# Side-chain substitutions in a minibinder for a bacterial DUF5615 protein

This site on a bacterial DUF5615 domain-containing protein poses a mixed chemical problem. A binder must satisfy the backbone hydrogen bonds of an exposed strand, cover aromatic and proline rings, and accommodate charged side chains that are costly to take out of water.

Target sequence: MARLYANENFPFPVVVALRKLGHDVLTSQDAGNAGRAVPDEEVLKFAIAQGRILLTINRKHFIKLHRVSAKHAGIIVCTYDPDFVGQANRIAVFLQTHAPLDNELIRINRPV

Starting minibinder, 69 residues: QRIYPVYRILSYDPAARAYRVRQLLPPPDEIRIIAEAEFDRIDRENEAIIARLGPAAARIFPERFLRAQ

The two are predicted to dock like this:
Amino acid sequence: MARLYANENFPFPVVVALRKLGHDVLTSQDAGNAGRAVPDEEVLKFAIAQGRILLTINRKHFIKLHRVSAKHAGIIVCTYDPDFVGQANRIAVFLQTHAPLDNELIRINRPV
Amino acid sequence: QRIYPVYRILSYDPAARAYRVRQLLPPPDEIRIIAEAEFDRIDRENEAIIARLGPAAARIFPERFLRAQ
């Protein structure tokens, strides 16, 4: 079981599917951050404070933040994939074989 | 058969505008250089798909709708 934080740009149906697979996924709404225009720096800071791997589809901002400070519990940047259950399964399989992800920036592309 | 690439991002070279990555999937596990423009193209395709969702977007990204207020 991994502890994850999904930012506002991460698809909620994938969160639901990950929770069904037994992962502890916190969302921006669960954290009280929904609708507050929270900067990406603060999103990452919150994930770090919670000891959670950050899940997002917003690549550029979080890659830049990782380069400035590489001290975190992990960042997974996904592409958008309308196969929400499939995306959740691919994330879950990756975590089973590669967690913990401390200080790692991972990009998971949709199937090609 | 569909393959889904997974990379560990190691560094970014601003002069080359390219990422140095370790390709974790598919095998082999090796270092590759991937142009930033390649990731940008994929991300633009994603944004186009999301833009065409219409009303379904609220179900998929409910927190984005709160932000639009």

The binder's first strand pairs with target Leu105 through Asn109, its first helix crosses target Arg59 and Tyr80, and its C-terminal segment lies over target Glu8 through Pro13. All structures and binding outcomes here come from computation rather than measurement. Each step makes two substitutions in the incumbent, the best binder so far.

## Step 1: tyrosine 7 to phenylalanine, tyrosine 19 to glutamate

Predicted affinity decreases sharply, and the starting design stays. In that design, binder Tyr7 pairs with the backbone of target Arg107, while Tyr19, on the binder's second strand, hydrogen-bonds to target Arg59 and rests against Ile63. The variant cannot be placed reliably on the target, so its contacts offer no explanation.

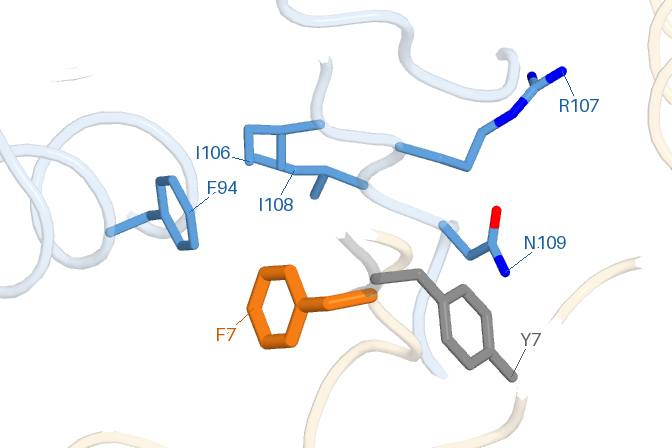
Tyrosine 7 to phenylalanine near target Arg107 and Asn109, with the old side chain gray, the new one orange and target residues blue. Only one of the repeated predictions is pictured each time, with dashes for its possible hydrogen bonds; the text follows the consensus of the predictions, so the two can differ.

## Step 2: tyrosine 4 to arginine, isoleucine 9 to asparagine

Predicted affinity holds level, so neither is kept. In the binder's opening loop, Arg4 trades contact with target Pro111 for a salt bridge to Asp81, but sits near target Arg90, where repulsion may cancel the gain. Binder Asn9 preserves the strand pairing and adds a hydrogen bond to target Arg107.

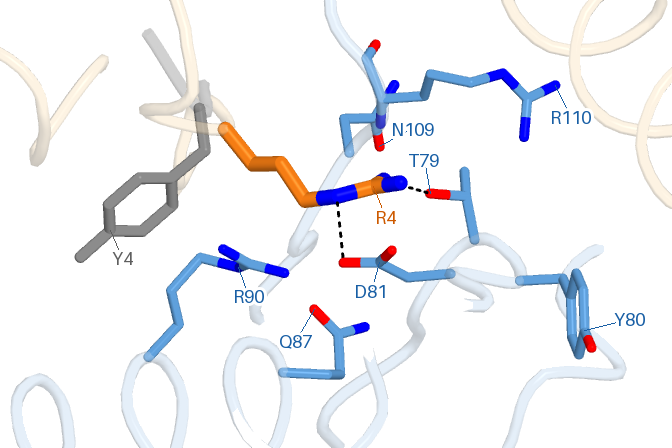
Tyrosine 4 to arginine beside target Asp81 and Arg90.

## Step 3: arginine 2 to tyrosine, isoleucine 60 to tyrosine

The pair is predicted to destabilize the complex and is dropped. Binder position 2 loses its hold on target Pro111. In the binder's second helix, Tyr60 still meets target Pro13 and Phe84 but leaves Pro11. Either loss of proline contact could contribute.

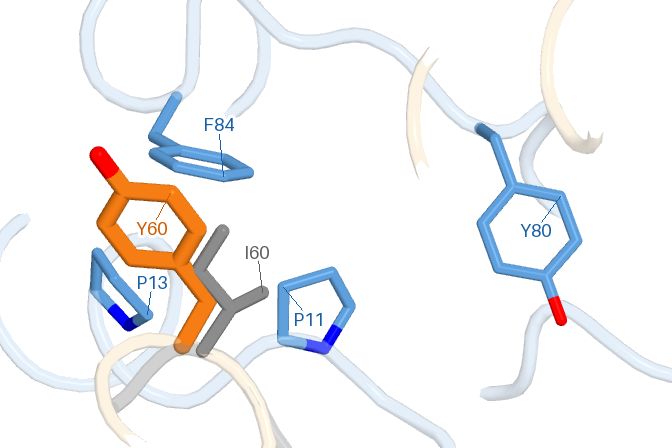
Isoleucine 60 to tyrosine among target Pro11, Pro13 and Phe84.

## Step 4: tyrosine 4 to tryptophan, phenylalanine 39 to leucine

The incumbent stays, with predicted affinity essentially unchanged. The larger ring of binder Trp4 reaches target Val93 as well as Arg90 and Pro111. On the binder's first helix, Leu39 keeps target Arg59 but loses Arg107. The effects may offset each other, or both may be small.

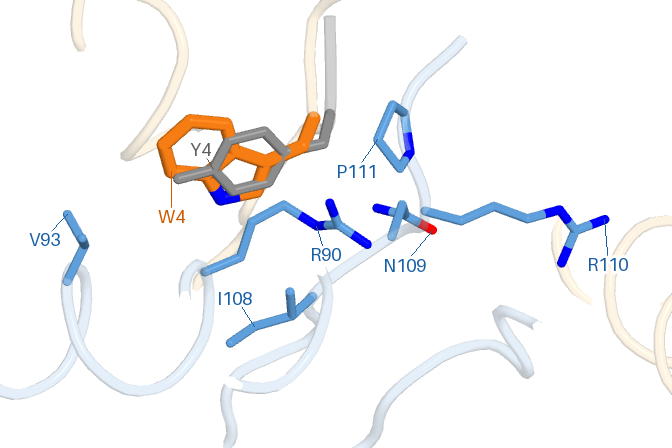
Tyrosine 4 to tryptophan with target Arg90, Val93 and Pro111.

## Step 5: tyrosine 7 to phenylalanine, leucine 24 to valine

Predicted affinity decreases, and both are discarded. Binder Phe7 retains the backbone bond to target Arg107, and second-strand Val24 touches target His98 in addition to Phe94. These local contacts do not explain the decline, though hydrogen bonds to target Val112 and Ser28 disappear elsewhere.

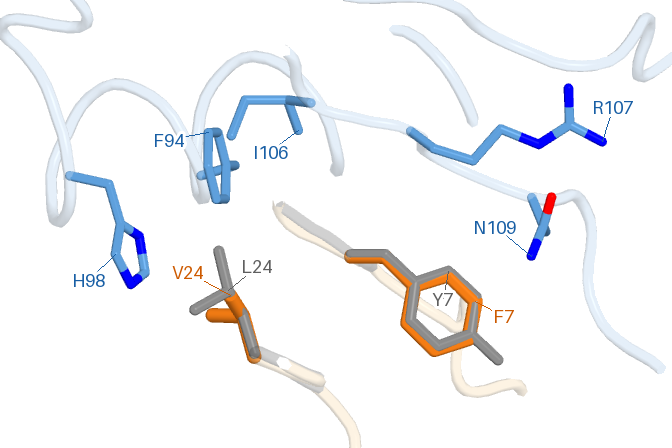
Tyrosine 7 to phenylalanine and leucine 24 to valine near target Phe94, His98 and Arg107.

## Step 6: isoleucine 50 to asparagine, arginine 67 to asparagine

These substitutions are predicted to destabilize the complex, so the incumbent stands. Binder Ile50, in the first helix, lies against target Tyr80, whereas Asn50 only grazes target Ile57. In the binder's third helix, Asn67 gains a hydrogen bond to target Glu8, which may be too little to repay the lost nonpolar contact.

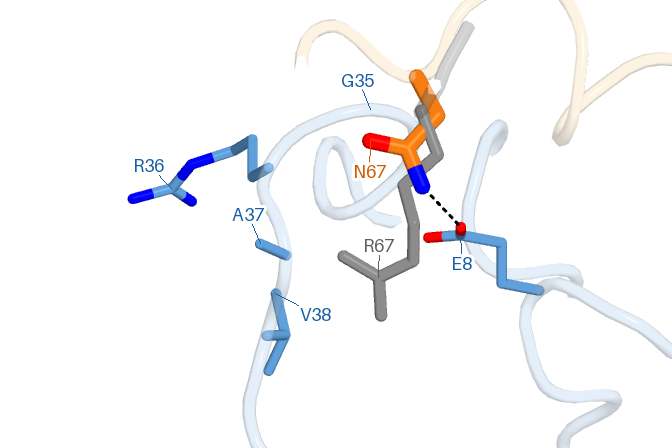
Arginine 67 to asparagine beside target Glu8 and Gly35.

## Step 7: isoleucine 49 to valine, phenylalanine 61 to tyrosine

A decrease in predicted affinity rules out this pair. Binder Val49 still reaches target Tyr80, but loop residue Tyr61 loses the phenylalanine's contacts with target Ile57 and Tyr80. The added hydroxyl plausibly fits poorly in this largely nonpolar spot, although the smaller valine may share the blame.

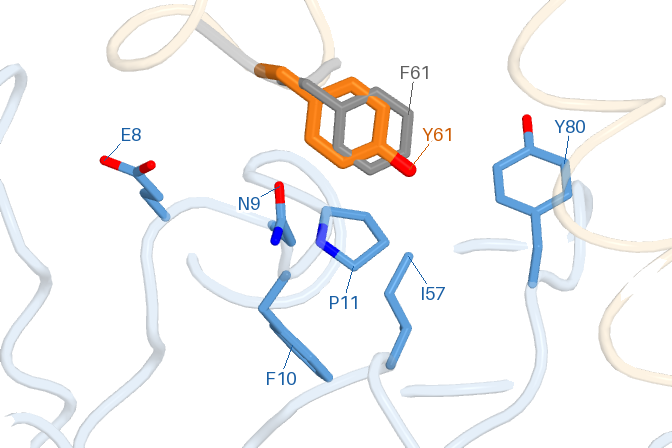
Phenylalanine 61 to tyrosine among target Asn9, Pro11, Ile57 and Tyr80.

## Step 8: proline 5 to glutamine, asparagine 46 to aspartate

Together these are predicted to stabilize the complex, and the variant becomes the incumbent. On the binder's first helix, Asn46 offers target Arg110 a hydrogen bond; Asp46 forms salt bridges to target Arg59 and Arg110 and bonds to the Tyr80 backbone. A carboxylate seems well suited between the arginines. Binder Gln5 keeps the strand pairing with target Asn109 and adds a hydrogen bond to it, so either substitution could account for the gain.

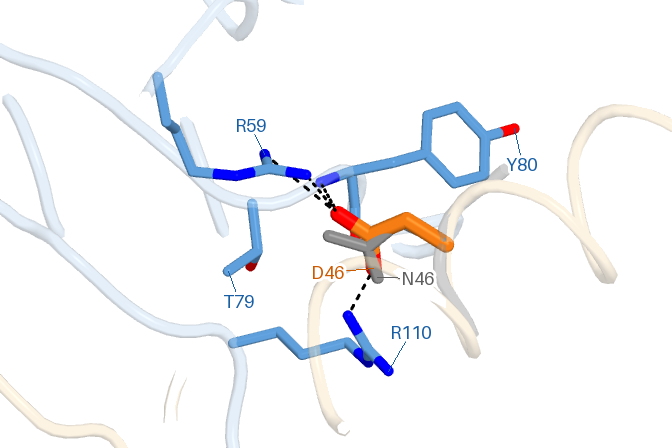
Asparagine 46 to aspartate with target Arg59, Tyr80 and Arg110.

## Step 9: proline 14 to serine, glutamate 63 to leucine

Predicted affinity scarcely moves, and neither is adopted. Binder loop position 14 makes no lasting target contact in either form. In the binder's third helix, Leu63 touches only target Gln29, giving up a hydrogen bond and contacts with Glu8, Ser28 and Ala34. Those interactions appear to be worth little.

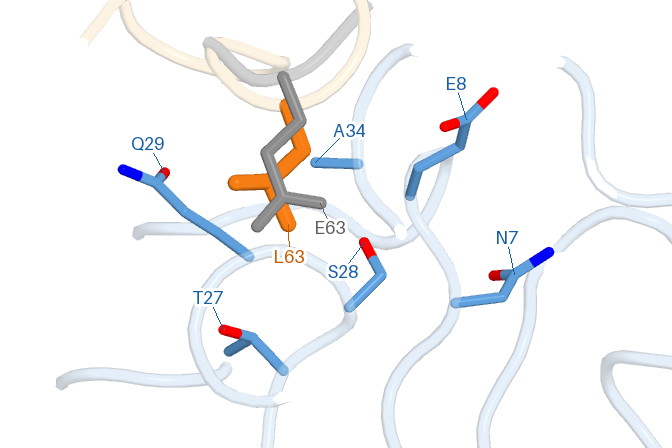
Glutamate 63 to leucine near target Glu8, Ser28 and Gln29.

## Step 10: tyrosine 4 to glutamate, isoleucine 60 to tryptophan

The modelled complex is about as stable as before, leaving the incumbent in place. Binder Glu4 loses target Pro111, and Trp60 retains only target Pro13, without the backbone bond to Phe12. New contacts elsewhere, including binder Ile49 against target Pro82, may compensate.

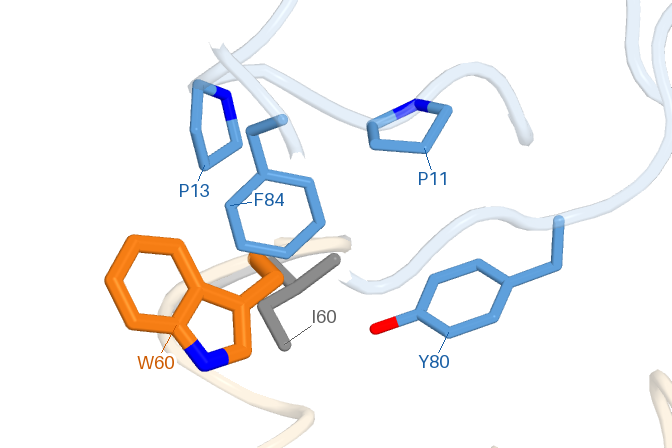
Isoleucine 60 to tryptophan beside target Pro11, Pro13 and Phe84.

## Step 11: tyrosine 4 to aspartate, glutamate 63 to tyrosine

No real change in affinity is predicted, and the pair is set aside. Binder Asp4 keeps target Arg90 but not Pro111, while Tyr63 merely brushes target Gln29. Both positions again shed contacts at no evident cost.

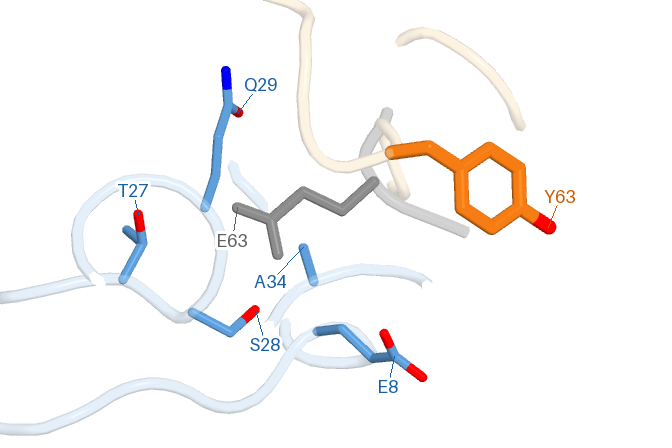
Glutamate 63 to tyrosine near target Gln29 and Ala34.

## Step 12: tyrosine 7 to phenylalanine, leucine 25 to histidine

Predicted affinity increases, and both substitutions enter the incumbent. Binder Phe7 makes the same backbone bond to target Arg107 as tyrosine, and second-strand position 25 has no persistent target contact before or after. Binder Ile42 newly meets target Val112, but the contacts leave the gain largely unexplained.

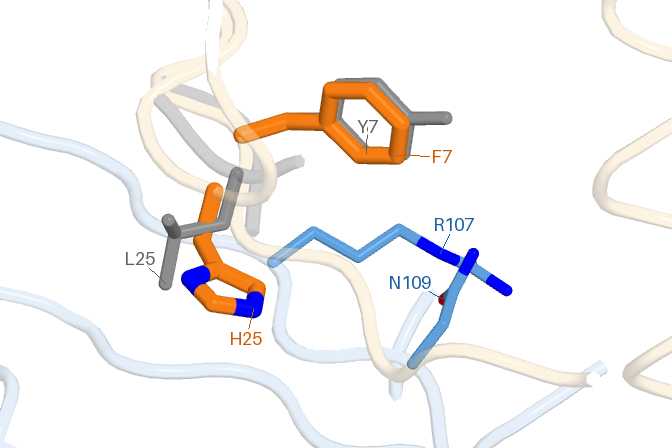
Tyrosine 7 to phenylalanine and leucine 25 to histidine, with target Arg107 and Asn109.

## Step 13: arginine 2 to isoleucine, tyrosine 4 to methionine

This variant is predicted to destabilize the complex and goes no further. Binder Arg2 lies against target Pro111 and Val112, which Ile2 hardly reaches. Binder Met4 exchanges target Pro111 for Ile108. Since position 4 has lost Pro111 harmlessly before, removing Arg2 is the likelier cause.

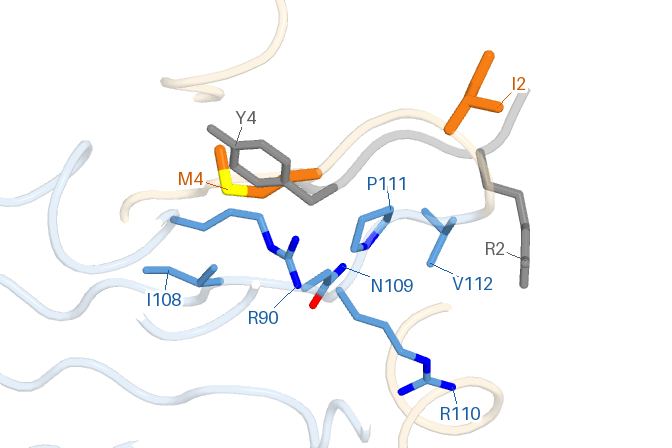
Tyrosine 4 to methionine and arginine 2 to isoleucine near target Arg90, Pro111 and Val112.

## Step 14: phenylalanine 7 to tyrosine, tyrosine 12 to phenylalanine

Predicted affinity is steady, so the incumbent keeps Phe7 and Tyr12. Both first-strand positions retain their partners, target Arg107 and Arg67 respectively. Tolerance of the restored hydroxyl hints that binder His25 matters in step 12, though neither step isolates it.

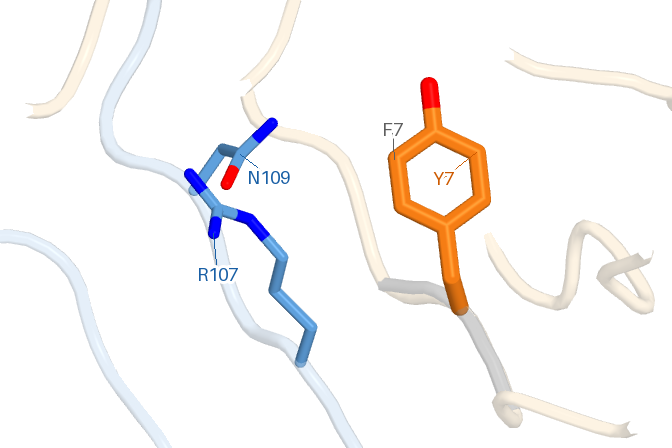
Phenylalanine 7 to tyrosine beside target Arg107 and Asn109.

## Step 15: tyrosine 12 to phenylalanine, glutamate 63 to aspartate

The predicted effect is neutral, and nothing carries forward. Binder Phe12 leans on target Arg67 without needing a hydroxyl. The shorter Asp63 keeps the glutamate's neighbors and adds a hydrogen bond to the backbone of target Ser28, with no apparent benefit.

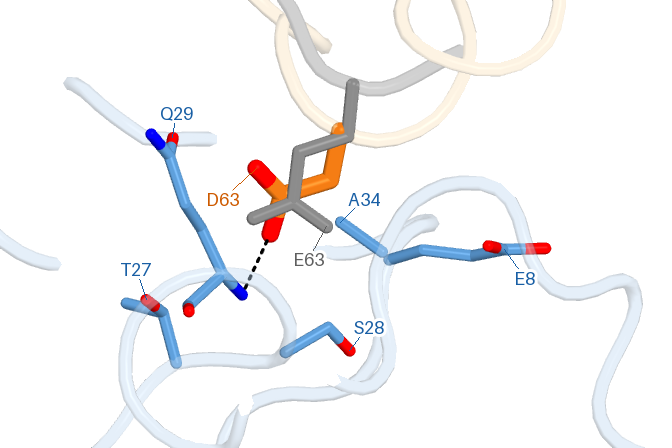
Glutamate 63 to aspartate among target Glu8, Ser28 and Gln29.

## Step 16: tyrosine 19 to leucine, glutamate 45 to methionine

Computed affinity roughly matches that of the incumbent, which stays. Binder Leu19 loses a marginal contact with target Ile63, and first-helix Met45 gives up the salt bridge to target Arg110. That bridge may be dispensable because binder Asp46 engages the same arginine.

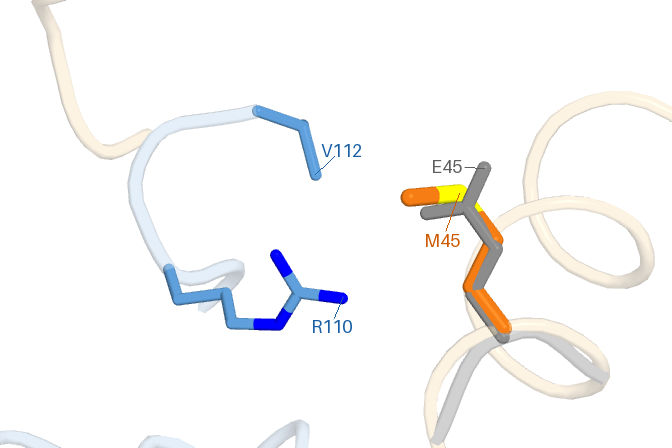
Glutamate 45 to methionine near target Arg110 and Val112.

## Step 17: leucine 24 to phenylalanine, glutamate 63 to histidine

Little changes in predicted affinity, and neither is retained. Binder Phe24 extends from target Phe94 to His98, while His63 hydrogen-bonds to target Gln29 and leaves Glu8 and Ser28. As with valine at binder position 24, reaching target His98 brings no visible reward.

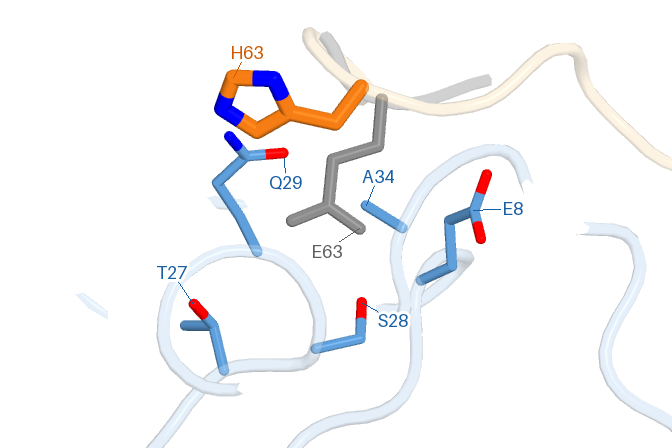
Glutamate 63 to histidine beside target Gln29 and Ala34.

## Step 18: phenylalanine 39 to glutamate, arginine 67 to leucine

The pair is predicted to leave stability much the same, so the incumbent holds. Binder Glu39 replaces ring contact with a salt bridge to target Arg107 and bonds to Asn109. However, binder Leu67 cannot keep the bridge to target Glu8, and Asp46 loses its bridge to target Arg59. Gains and losses may balance.

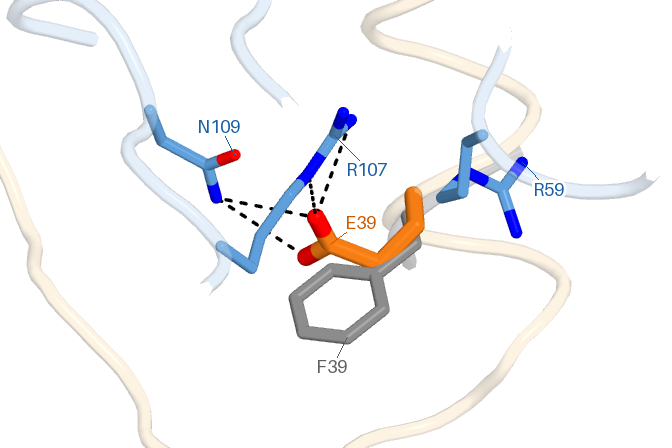
Phenylalanine 39 to glutamate with target Arg59, Arg107 and Asn109.

## Step 19: arginine 2 to glutamate, isoleucine 60 to valine

Predicted affinity decreases, and the variant is rejected. Binder Glu2 forms a salt bridge to target Arg90 but leaves Val112 and approaches the like-charged Asp83. The smaller binder Val60 no longer reaches target Pro13. Repulsion, lost packing or both could be responsible.

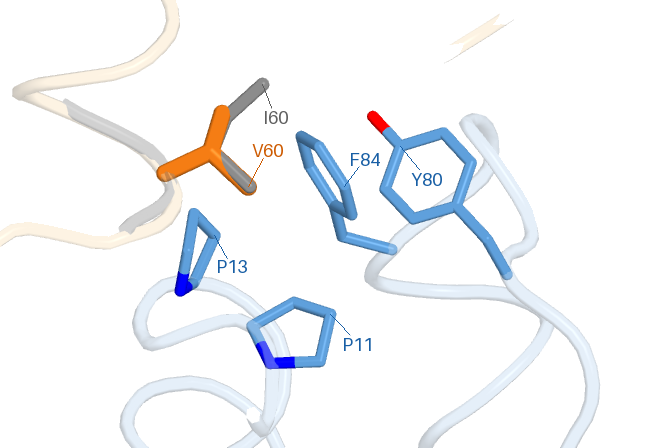
Isoleucine 60 to valine among target Pro11, Pro13 and Phe84.

## The resulting design and what the target favors

The best design is the incumbent from step 12, carrying proline 5 to glutamine, tyrosine 7 to phenylalanine, leucine 25 to histidine and asparagine 46 to aspartate. Its interface is modelled with confidence, and its predicted affinity is far above that of the start.

Final sequence: QRIYQVFRILSYDPAARAYRVRQLHPPPDEIRIIAEAEFDRIDREDEAIIARLGPAAARIFPERFLRAQ

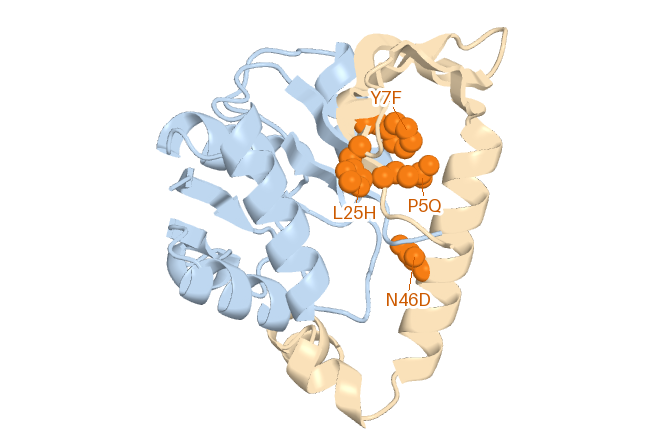
The whole final complex, with the target pale blue, the binder pale orange and side chains that differ from the start as orange spheres.

The predictions favor a binder strand whose positions 5, 7 and 9 pair with target Asn109, Arg107 and Leu105, alongside an acidic helix face. Binder Asp40, Asp43 and Asp46 meet the basic patch of target Arg59, Lys60, Arg107 and Arg110. Support for binder Asp46 comes jointly with Gln5, and for His25 jointly with Phe7.

They also favor nonpolar side chains over the target's rings: binder Ile50 and Phe61 against target Tyr80, Leu24 against target Phe94, and Ile60 against target Pro11, Pro13 and Phe84, although phenylalanine at 24 and tryptophan at 60 appear tolerated. Binder positions 4 and 63 accept varied chemistry without clear gain. Because substitutions come in pairs, the cautions are inferences: the predictions argue against replacing binder Arg2, shrinking position 24 or 60 to valine, placing tyrosine at 60, and adding polar groups at 50 or 61.